The target was a carboxymuconolactone decarboxylase family protein from a Myxococcales bacterium.

Target sequence: MSEHRLTLGQRIFVGLYRTMTSVMVGYRDPFVADYVKTYGIGEFMSWAKASYAMHKMLKERWGPVEAQFVVAFAALWSGCRWCGVGHLLAGNLELYKREGELGPVDERWVPKLQMMRDVEVLQELLGHLDDPRWERMARLVERQYLLHAGLVEEESRDDELLQTANTMWEWVVECTITAMDFEPGAIPAPTPLGKDRKLVQRYRDAREQQALEAETRG

Starting minibinder sequence: MSPEKEFLSRLIKLLREEDSEYNLKVARLLEMASSGSFKSPEDLIDFFFFFLFDFFYFFYDDR

Here is the predicted structure of the unmutated complex.
């Protein structure tokens, strides 16, 4: 639907962008066509470049795992299922590759989390982060939520980073095909790690084992 | 301000708060793109190539 209303130049750009992302990170971008149709090529390029700079700043400040989680939490509150699942997976793959450990938040939970009110999502996340290992992440996600909800004022550069990340996805949600149509297991990570099929499979196997152990304990 | 303009405005402010040649260049290019106007052909060329270079840098630098 959206693609038949694109100009020739827009169709060419969308095709090139999707090809580049498919080669670089292994996924076909699901919203570039709608974004370009609605706002034009220049606005999309500006958003994409700004989003890459946002990731870089977050990564420099807190590291690659926290950067992906901050971006993913922003997506949870903005309602982008694809973005939330993908960036949680990206952070979890980064942690799994580096440490051999499973992150505290399973990206496959996103559909259930997105059925909750934002404060309930925070409470659920904090419950999973209730471990000394995750203390910094828990404080980040709590502060990020308080800024998102307008309950605190920005008091530091860290607050500016978190609140800026919170605004990153609002237009993307309106331009996605649909956050509701994609199964979490089919959503790729927006990172070169997502192309490492052995890594992804080992990570998925570990998550399945984790779930089986939780069921036998409960 | 429209929702997409808020993200860009905030991000540009963040970029300009750091004394980084990269961040200041990104901020300048985003400001020009946002206004729909480039002051010189050099700025348009910089925007296009920096977009492409940044795309490769973002995905390859941390592999």
């Amino acid at each position: 639907m959206s693609e038949h209303r694109l100009t020739l130049g827009q169709r060419i750009f969308v095709g090139l962008y999707r090809t580049m992302t498919s080669v670089m990170v292994g996924y076909r971008d699901p919203f570039v066509a709608d974004y370009v149709k609605t706002y034009g090529i220049g606005e999309f390029m500006s958003w994409a470049k700004a989003s890459y700079a946002m990731h870089k700043m977050l990564k420099e400040r807190w590291g690659p795992v926290e950067a992906q989680f901050v971006v993913a939490f922003a997506a949870l509150w903005s309602g982008c299922r694809w973005c939330g699942v993908g960036h949680l997976l990206a952070g979890n793959l980064e942690l799994y590759k580096r440490e051999g450990e499973l992150g505290p938040v399973d990206e496959r939970w996103v559909p259930k989390l997105q059925m909750m009110r934002d404060v309930e999502v925070l409470q659920e996340l904090l419950g999973h982060l209730d471990d000394p290992r995750w203390e910094r992440m828990a404080r980040l996600v709590e502060r990020q939520y308080l800024l998102h909800a307008g309950l605190v004022e920005e008091e530091s550069r860290d607050d500016e980073l978190l609140q800026t990340a919170n605004t990153m996805w609002e237009w993307v949600v309106e331009c996605t095909i649909t956050a509701m149509d994609f199964e979490p297991g089919a959503i790729p990570a927006p990172t070169p790690l997502g192309k490492d099929r052995k890594l992804v499979q080992r990570y998925r196997d570990a998550r399945e084992q984790q779930a089986l152990e939780a069921e036998t304990r409960g | 301000m429209s929702p997409e303009k808020e993200f860009l405005s905030r991000l540009i402010k963040l970029l300009r708060e750091e004394d980084s040649e990269y961040n200041l260049k990104v901020a300048r290019l985003l400001e020009m793109a946002s206004s729909g106007s480039f002051k010189s052909p050099e700025d348009l060329i910089d925007f296009f190539f920096f977009f492409l270079f940044d795309f490769f840098y973002f995905f390859y630098d941390d592999r």

All structures and outcomes below are computed predictions, not laboratory measurements.

## Trial 1: F55Y

Binder Phe55, in helix 3, lay against target Met20, Thr21, Met24 and Tyr52. In a word, the predicted effect of F55Y was neutral. The tyrosine kept only Met24 and Tyr52, but new contacts from binder Phe58 and Phe59 may have compensated. The starting design remained the template, the base for further edits.

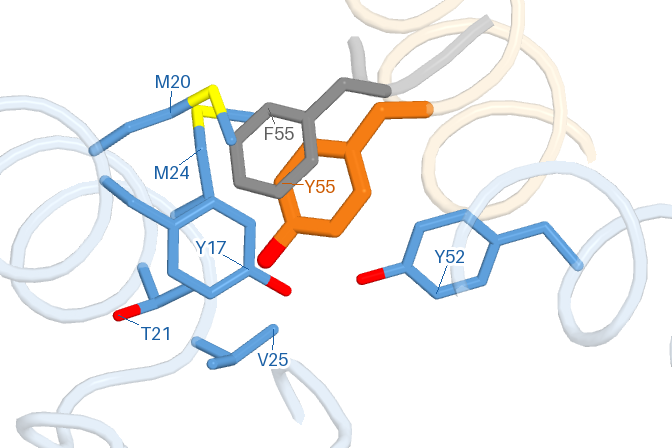
F55Y, with the old side chain in gray, the new one in orange and target residues, including Met20, Met24 and Tyr52, in blue. Only one of the repeated predictions is pictured each time, with dashes for its possible hydrogen bonds; a bond that most other predictions lack is treated as absent in the text.

## Trial 2: R10E

Binder Arg10, in helix 1, formed a salt bridge with target Glu154 and touched Gln163 and Thr164. Predicted affinity with R10E was severely compromised, and the binder could no longer be placed reliably. Reversing the charge probably turned attraction into repulsion beside target Glu154 and Glu160.

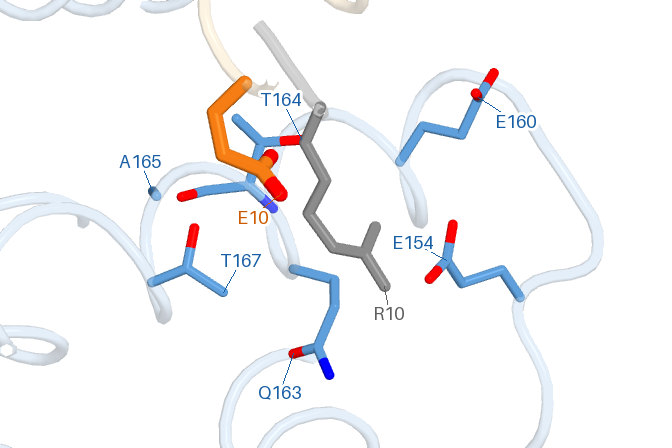
R10E laid onto the template's pose, near target Glu154, Glu160, Gln163 and Thr164.

## Trial 3: F51Y

Binder Phe51, in helix 3, contacted target Tyr17, Met45, Ala48 and Lys49. When the binder took on F51Y, the result was essentially no change in predicted binding, and the template stood. The tyrosine retained only Lys49, and the contacts did not explain why that loss of packing was tolerated.

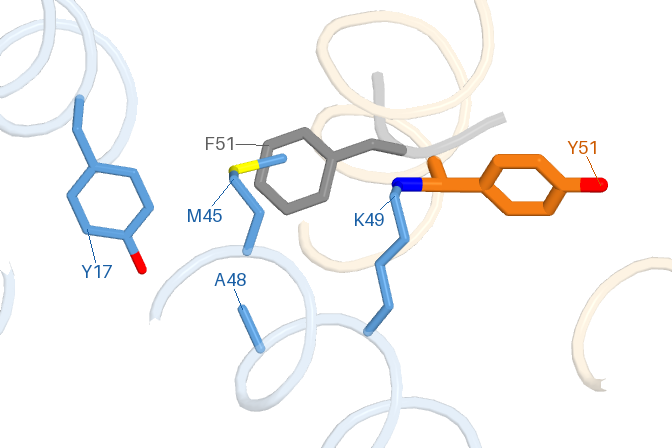
F51Y with target Tyr17, Met45, Ala48 and Lys49.

## Trial 4: F58V

Binder Phe58, in helix 3, rested on target Tyr52 and His55. The one-word prediction for F58V was better. Valine kept both contacts, added target Lys56 and made a backbone hydrogen bond to Lys59. The smaller side chain may have let the helix settle closer. This variant became the template.

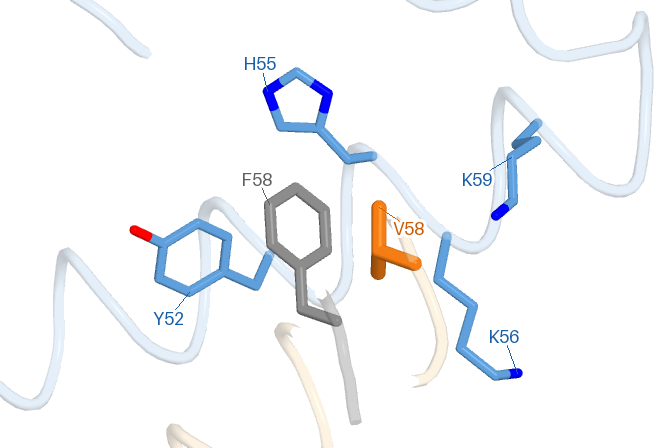
F58V with target Tyr52, His55, Lys56 and Lys59.

## Trial 5: D54T

Binder Asp54, in helix 3, only grazed target Lys49 and Tyr52 in the new template. Modelled affinity with D54T was compromised. Threonine packed against Tyr52, while contacts shifted elsewhere in the interface. Because the aspartate had formed a salt bridge with Lys49 in the starting design, losing a negative charge near that lysine was a plausible cause.

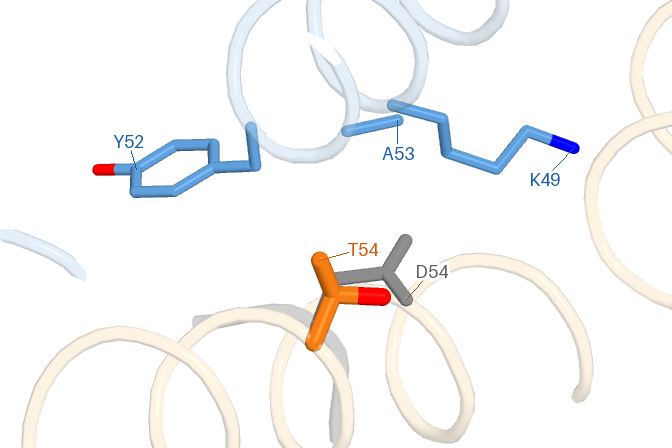
D54T with target Lys49, Tyr52 and Ala53.

## Trial 6: Y60F

Binder Tyr60, at the end of helix 3, hydrogen-bonded to the backbone of target Met24 and touched Pro192. Taking on Y60F cost the binder predicted affinity. Phenylalanine made no lasting contact with the target, suggesting that the hydroxyl had anchored the ring.

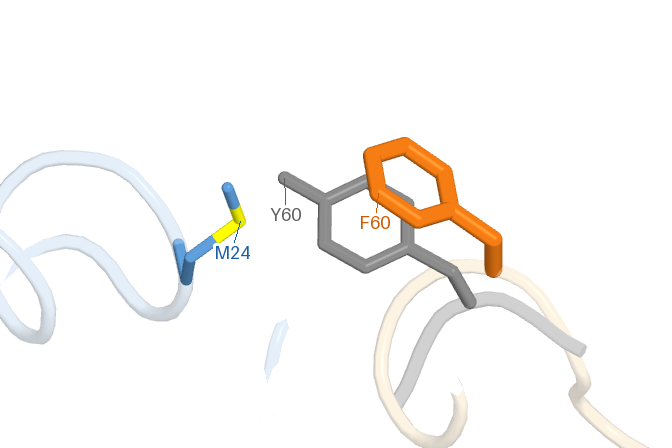
Y60F near target Met24, with the old binder laid onto the new pose.

## Trial 7: L11K

Binder Leu11, in helix 1, sat among target Ala50, Met54, Met57 and Thr164. Put briefly, L11K was predicted to be far worse. No dependable binding arrangement emerged, probably because this largely nonpolar patch could not compensate for burying a charged amine.

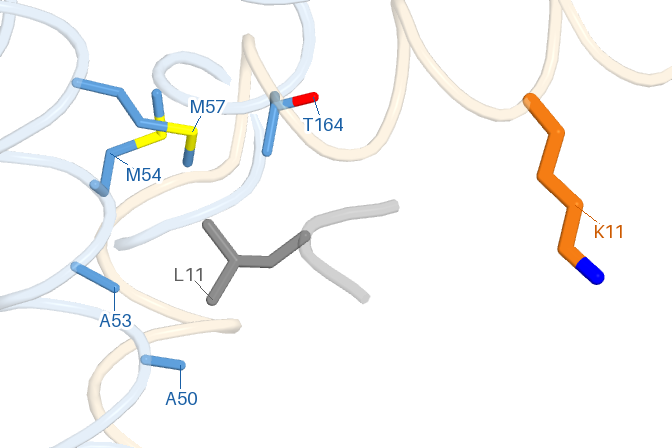
L11K laid onto the template's pose, near target Ala50, Met54, Met57 and Thr164.

## Trial 8: D46E

Binder Asp46, in helix 3, made marginal contact with target Lys49. Computed affinity with D46E was essentially unaltered, and the edit was not kept. Glutamate found no consistent partner, so the same charge on a longer side chain apparently mattered little at this peripheral site.

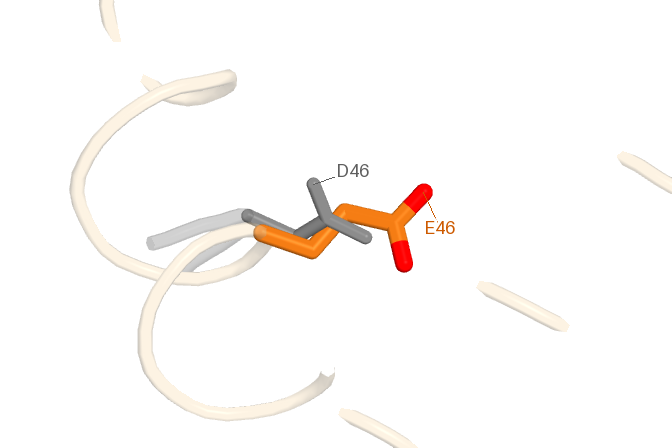
D46E, with no target residue close enough to be drawn.

## Trial 9: L14I+E18M+D62N

Binder Leu14, in helix 1, touched target Met57, Glu160, Leu161 and Thr164. In the binder's loops, Glu18 formed a salt bridge with target Arg157 while lying near Glu60, and Asp62 touched target Lys59 and made a backbone hydrogen bond to Arg98. Adopting L14I+E18M+D62N brought a large loss of predicted binding.

Ile14 kept the leucine's partners and added target Arg157, but Met18 and Asn62 only skimmed the surface. Losing the loop residues' polar interactions was the likelier cause, although no edit was isolated.

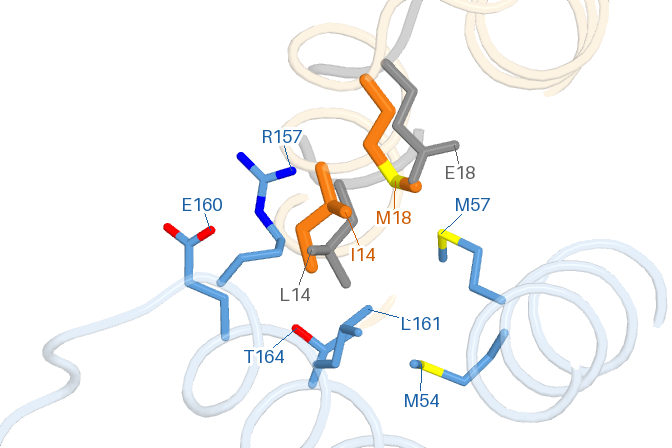
L14I and E18M with target Met57, Arg157, Glu160, Leu161 and Thr164.

## Trial 10: E4Y+L52F+R63N

Binder Glu4, in helix 1, touched and hydrogen-bonded to target Trp171. Binder Leu52, in helix 3, touched target Met20, and the binder's terminal Arg63 had no stable partner. The predicted verdict on E4Y+L52F+R63N was neutral.

Tyr4 lay against target Glu43, Trp47 and Trp171, Phe52 added target Tyr17, and Asn63 stayed free. The extra packing may merely have offset the lost hydrogen bond. The template was unchanged.

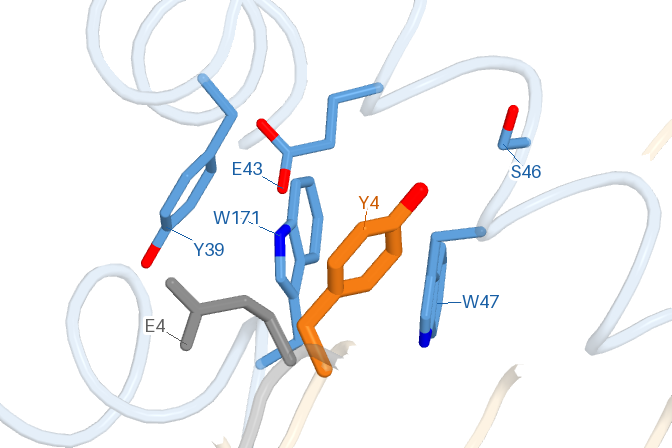
E4Y with target Glu43, Trp47 and Trp171.

## Trial 11: E4Y+L11V+F59Y

In binder helix 1, Glu4 engaged target Trp171, and Leu11 met target Ala50, Met54, Met57 and Thr164. Binder Phe59, in helix 3, touched target Tyr52, Thr191 and Pro192. Predicted affinity with E4Y+L11V+F59Y was improved.

Tyr4 spread across target Glu43, Ser46, Trp47 and Trp171, and Tyr59 added target Val25 and Pro190. Val11 touched only target Ala50 but, unlike lysine, kept the site nonpolar. Broader aromatic packing may have helped, though no single edit could be credited. All three entered the template.

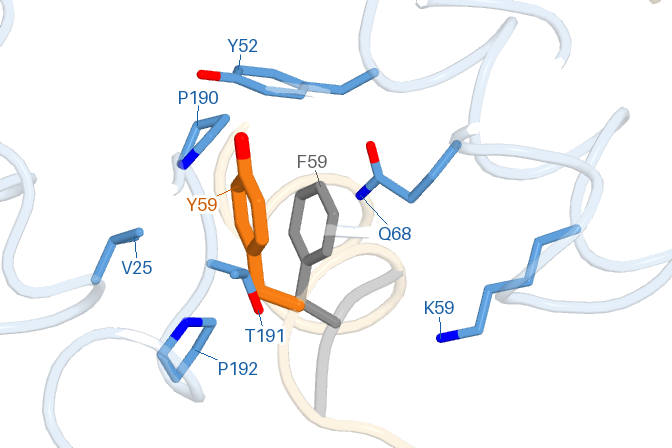
F59Y with target Val25, Tyr52, Pro190, Thr191 and Pro192.

## Trial 12: F50D

Binder Phe50, in helix 3, lightly brushed target Lys49. Once the binder carried F50D, its predicted binding weakened, even though the aspartate formed a salt bridge with Lys49. The new contact did not explain the result; aspartate's low helix propensity or the loss of a hydrophobic ring may have outweighed it.

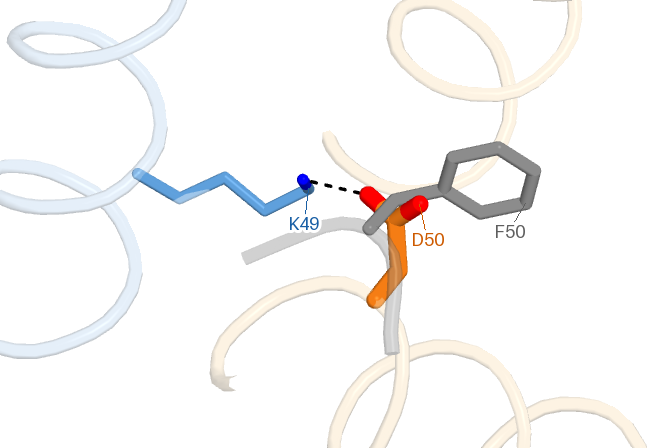
F50D with target Lys49.

## Trial 13: L15E

Binder Leu15, in helix 1, leaned on target Met57. In a word, the prediction for L15E was worse. Glutamate scarcely reached target Ala53 and Met57, presumably because a carboxylate suited that nonpolar surface poorly.

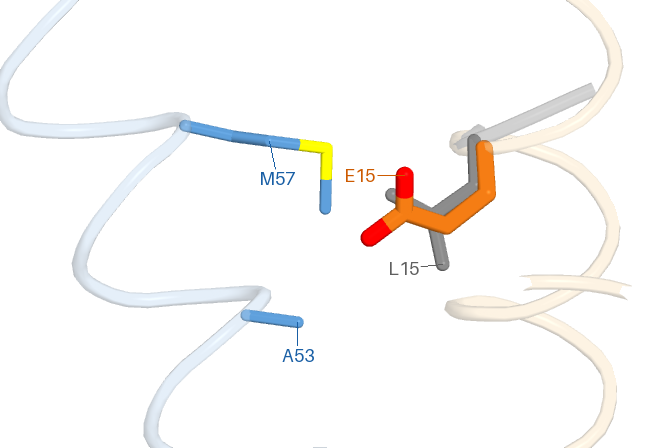
L15E with target Ala53 and Met57.

## Trial 14: V26S

Binder Val26, in helix 2, rested against target Lys49. Modelled affinity with V26S was improved. Serine hydrogen-bonded to that lysine, and binder Leu8 and Leu30 regained contact with target Ser46. A small hydroxyl-bearing side chain probably complemented the lysine's amine better than valine had. The edit joined the template.

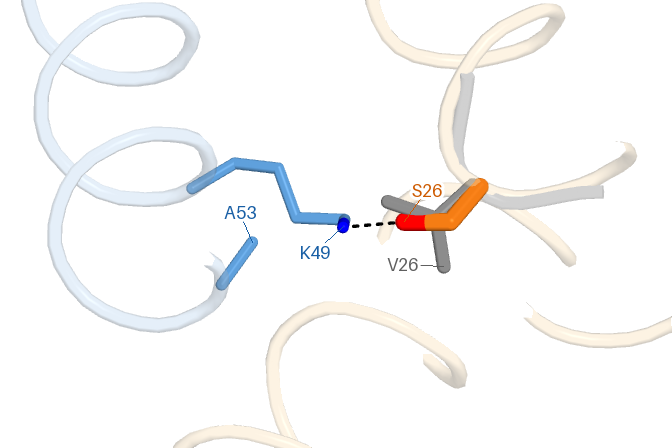
V26S with target Lys49 and Ala53.

## Trial 15: R10L+K13Y+F47Y

Binder Arg10 and Lys13, in helix 1, formed salt bridges with target Glu154 and Glu160, respectively. Binder Phe47, in helix 3, touched target Met45 and Lys49. Introducing R10L+K13Y+F47Y produced a large loss of predicted binding, and the binder's position became uncertain. Removing positive charge opposite the acidic patch was a likely cause, consistent with R10E, but the edits' effects could not be separated.

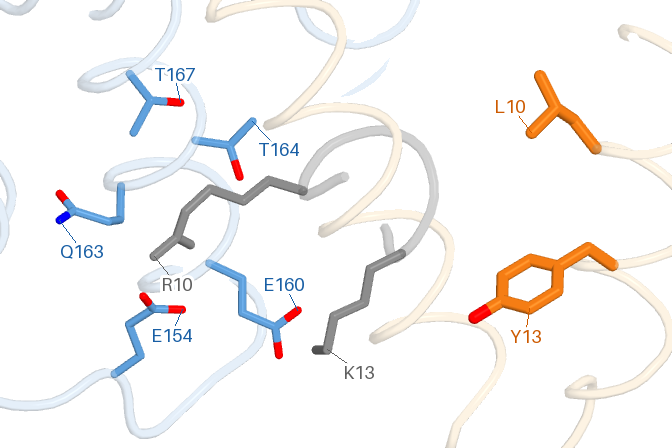
R10L and K13Y laid onto the template's pose, near target Glu154, Glu160, Gln163 and Thr164.

## Trial 16: Y4N+L14I+Y59F

In binder helix 1, Tyr4 covered target Glu43, Ser46, Trp47 and Trp171, while Leu14 occupied the patch around target Met57, Arg157 and Leu161. Binder Tyr59, in helix 3, hydrogen-bonded to target Tyr52 and the Pro190 backbone. The prediction for Y4N+L14I+Y59F was, in short, neutral, and the template stood.

Asn4 hydrogen-bonded to target Glu43 and touched Trp47. Ile14 lost only target Arg157, and Phe59 kept its packing without the hydrogen bonds. Neither tyrosine therefore appeared essential, and the tolerance of Ile14 pointed further toward the loop edits as the problem in trial 9.

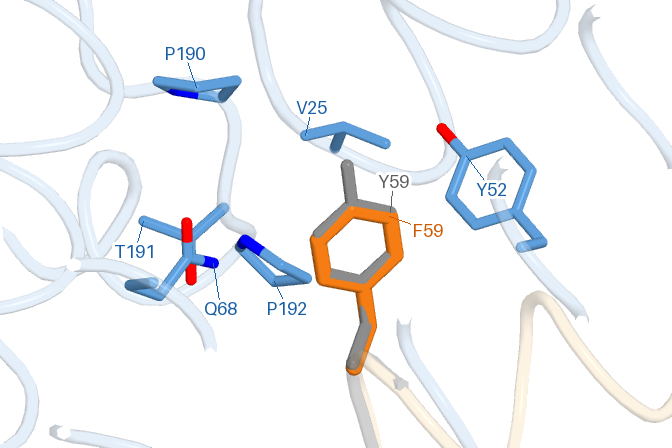
Y59F with target Val25, Tyr52, Pro190, Thr191 and Pro192.

## Trial 17: F7P+L8A+L15F

In binder helix 1, Phe7 nestled among target Trp47, Ala50, Ser51, Met54, Thr164, Thr167 and Met168. Binder Leu8 touched target Ser46 and Ala50, and binder Leu15 touched target Ala53 and Met57. Expected affinity with F7P+L8A+L15F was compromised.

Pro7 reached only target Met168 and Trp171, Ala8 nearly lost contact, and Phe15 kept the leucine's partners. Vacating the aromatic site and placing proline in a helix were plausible causes, although no edit was tested alone.

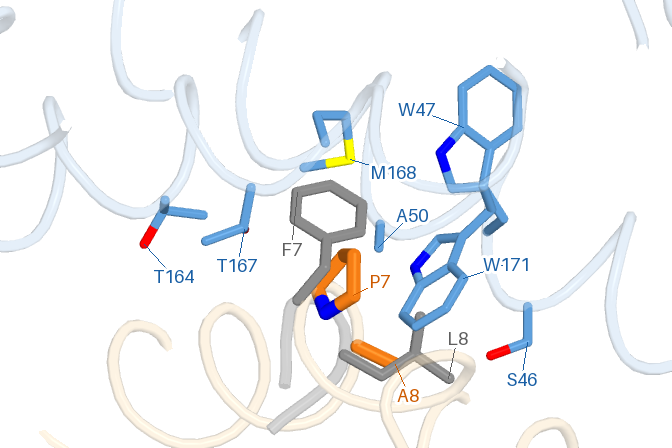
F7P and L8A with target Ser46, Trp47, Ala50, Met168 and Trp171.

## Final design

The best design was the template reached in trial 14, carrying E4Y+L11V+V26S+F58V+F59Y. It was predicted to bind far better than the starting design, and its interface was modelled with confidence.

Final sequence: MSPYKEFLSRVIKLLREEDSEYNLKSARLLEMASSGSFKSPEDLIDFFFFFLFDFFYVYYDDR

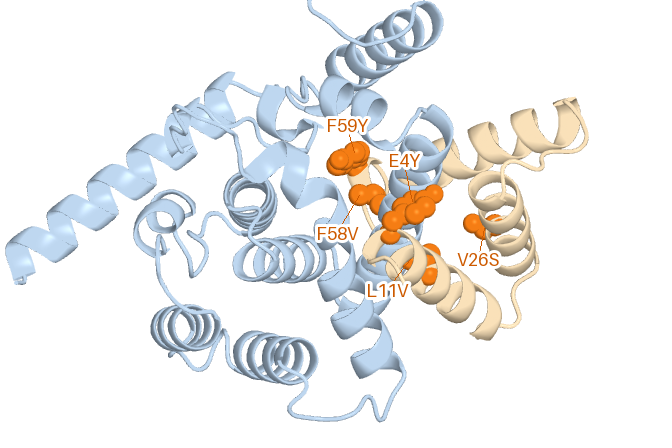
The final complex, with the target in pale blue, the binder in pale orange and side chains that differ from the start as orange spheres.

## What the predictions favored

On binder helix 1, the predictions favored a nonpolar face of Phe7, Leu8, Val11, Leu14 and Leu15 against the target surface around Ala50, Met54, Met57 and Thr164. Beside it, they favored complementary charges: binder Arg10 and Lys13 opposite target Glu154 and Glu160, and binder Glu18 opposite target Arg157. Support for positions 7, 8, 13, 14 and 18 came only from contacts and combined edits.

On binder helix 3, the favored design placed aromatic rings at positions 51, 55 and 59 along target Met20, Met24, Tyr52 and the loop at Pro190 to Pro192, with phenylalanine or tyrosine tolerated at each. Compact valine was preferred at 58, and tyrosine at 60, where it bonded to the target backbone. Target Lys49 was best served by binder Ser26 and Asp54.

The predictions argued against burying charge at binder positions 11 and 15, reversing the charge at 10, removing the carboxylate at 54 or the hydroxyl at 60, and trading Phe50 for aspartate, even to gain a salt bridge.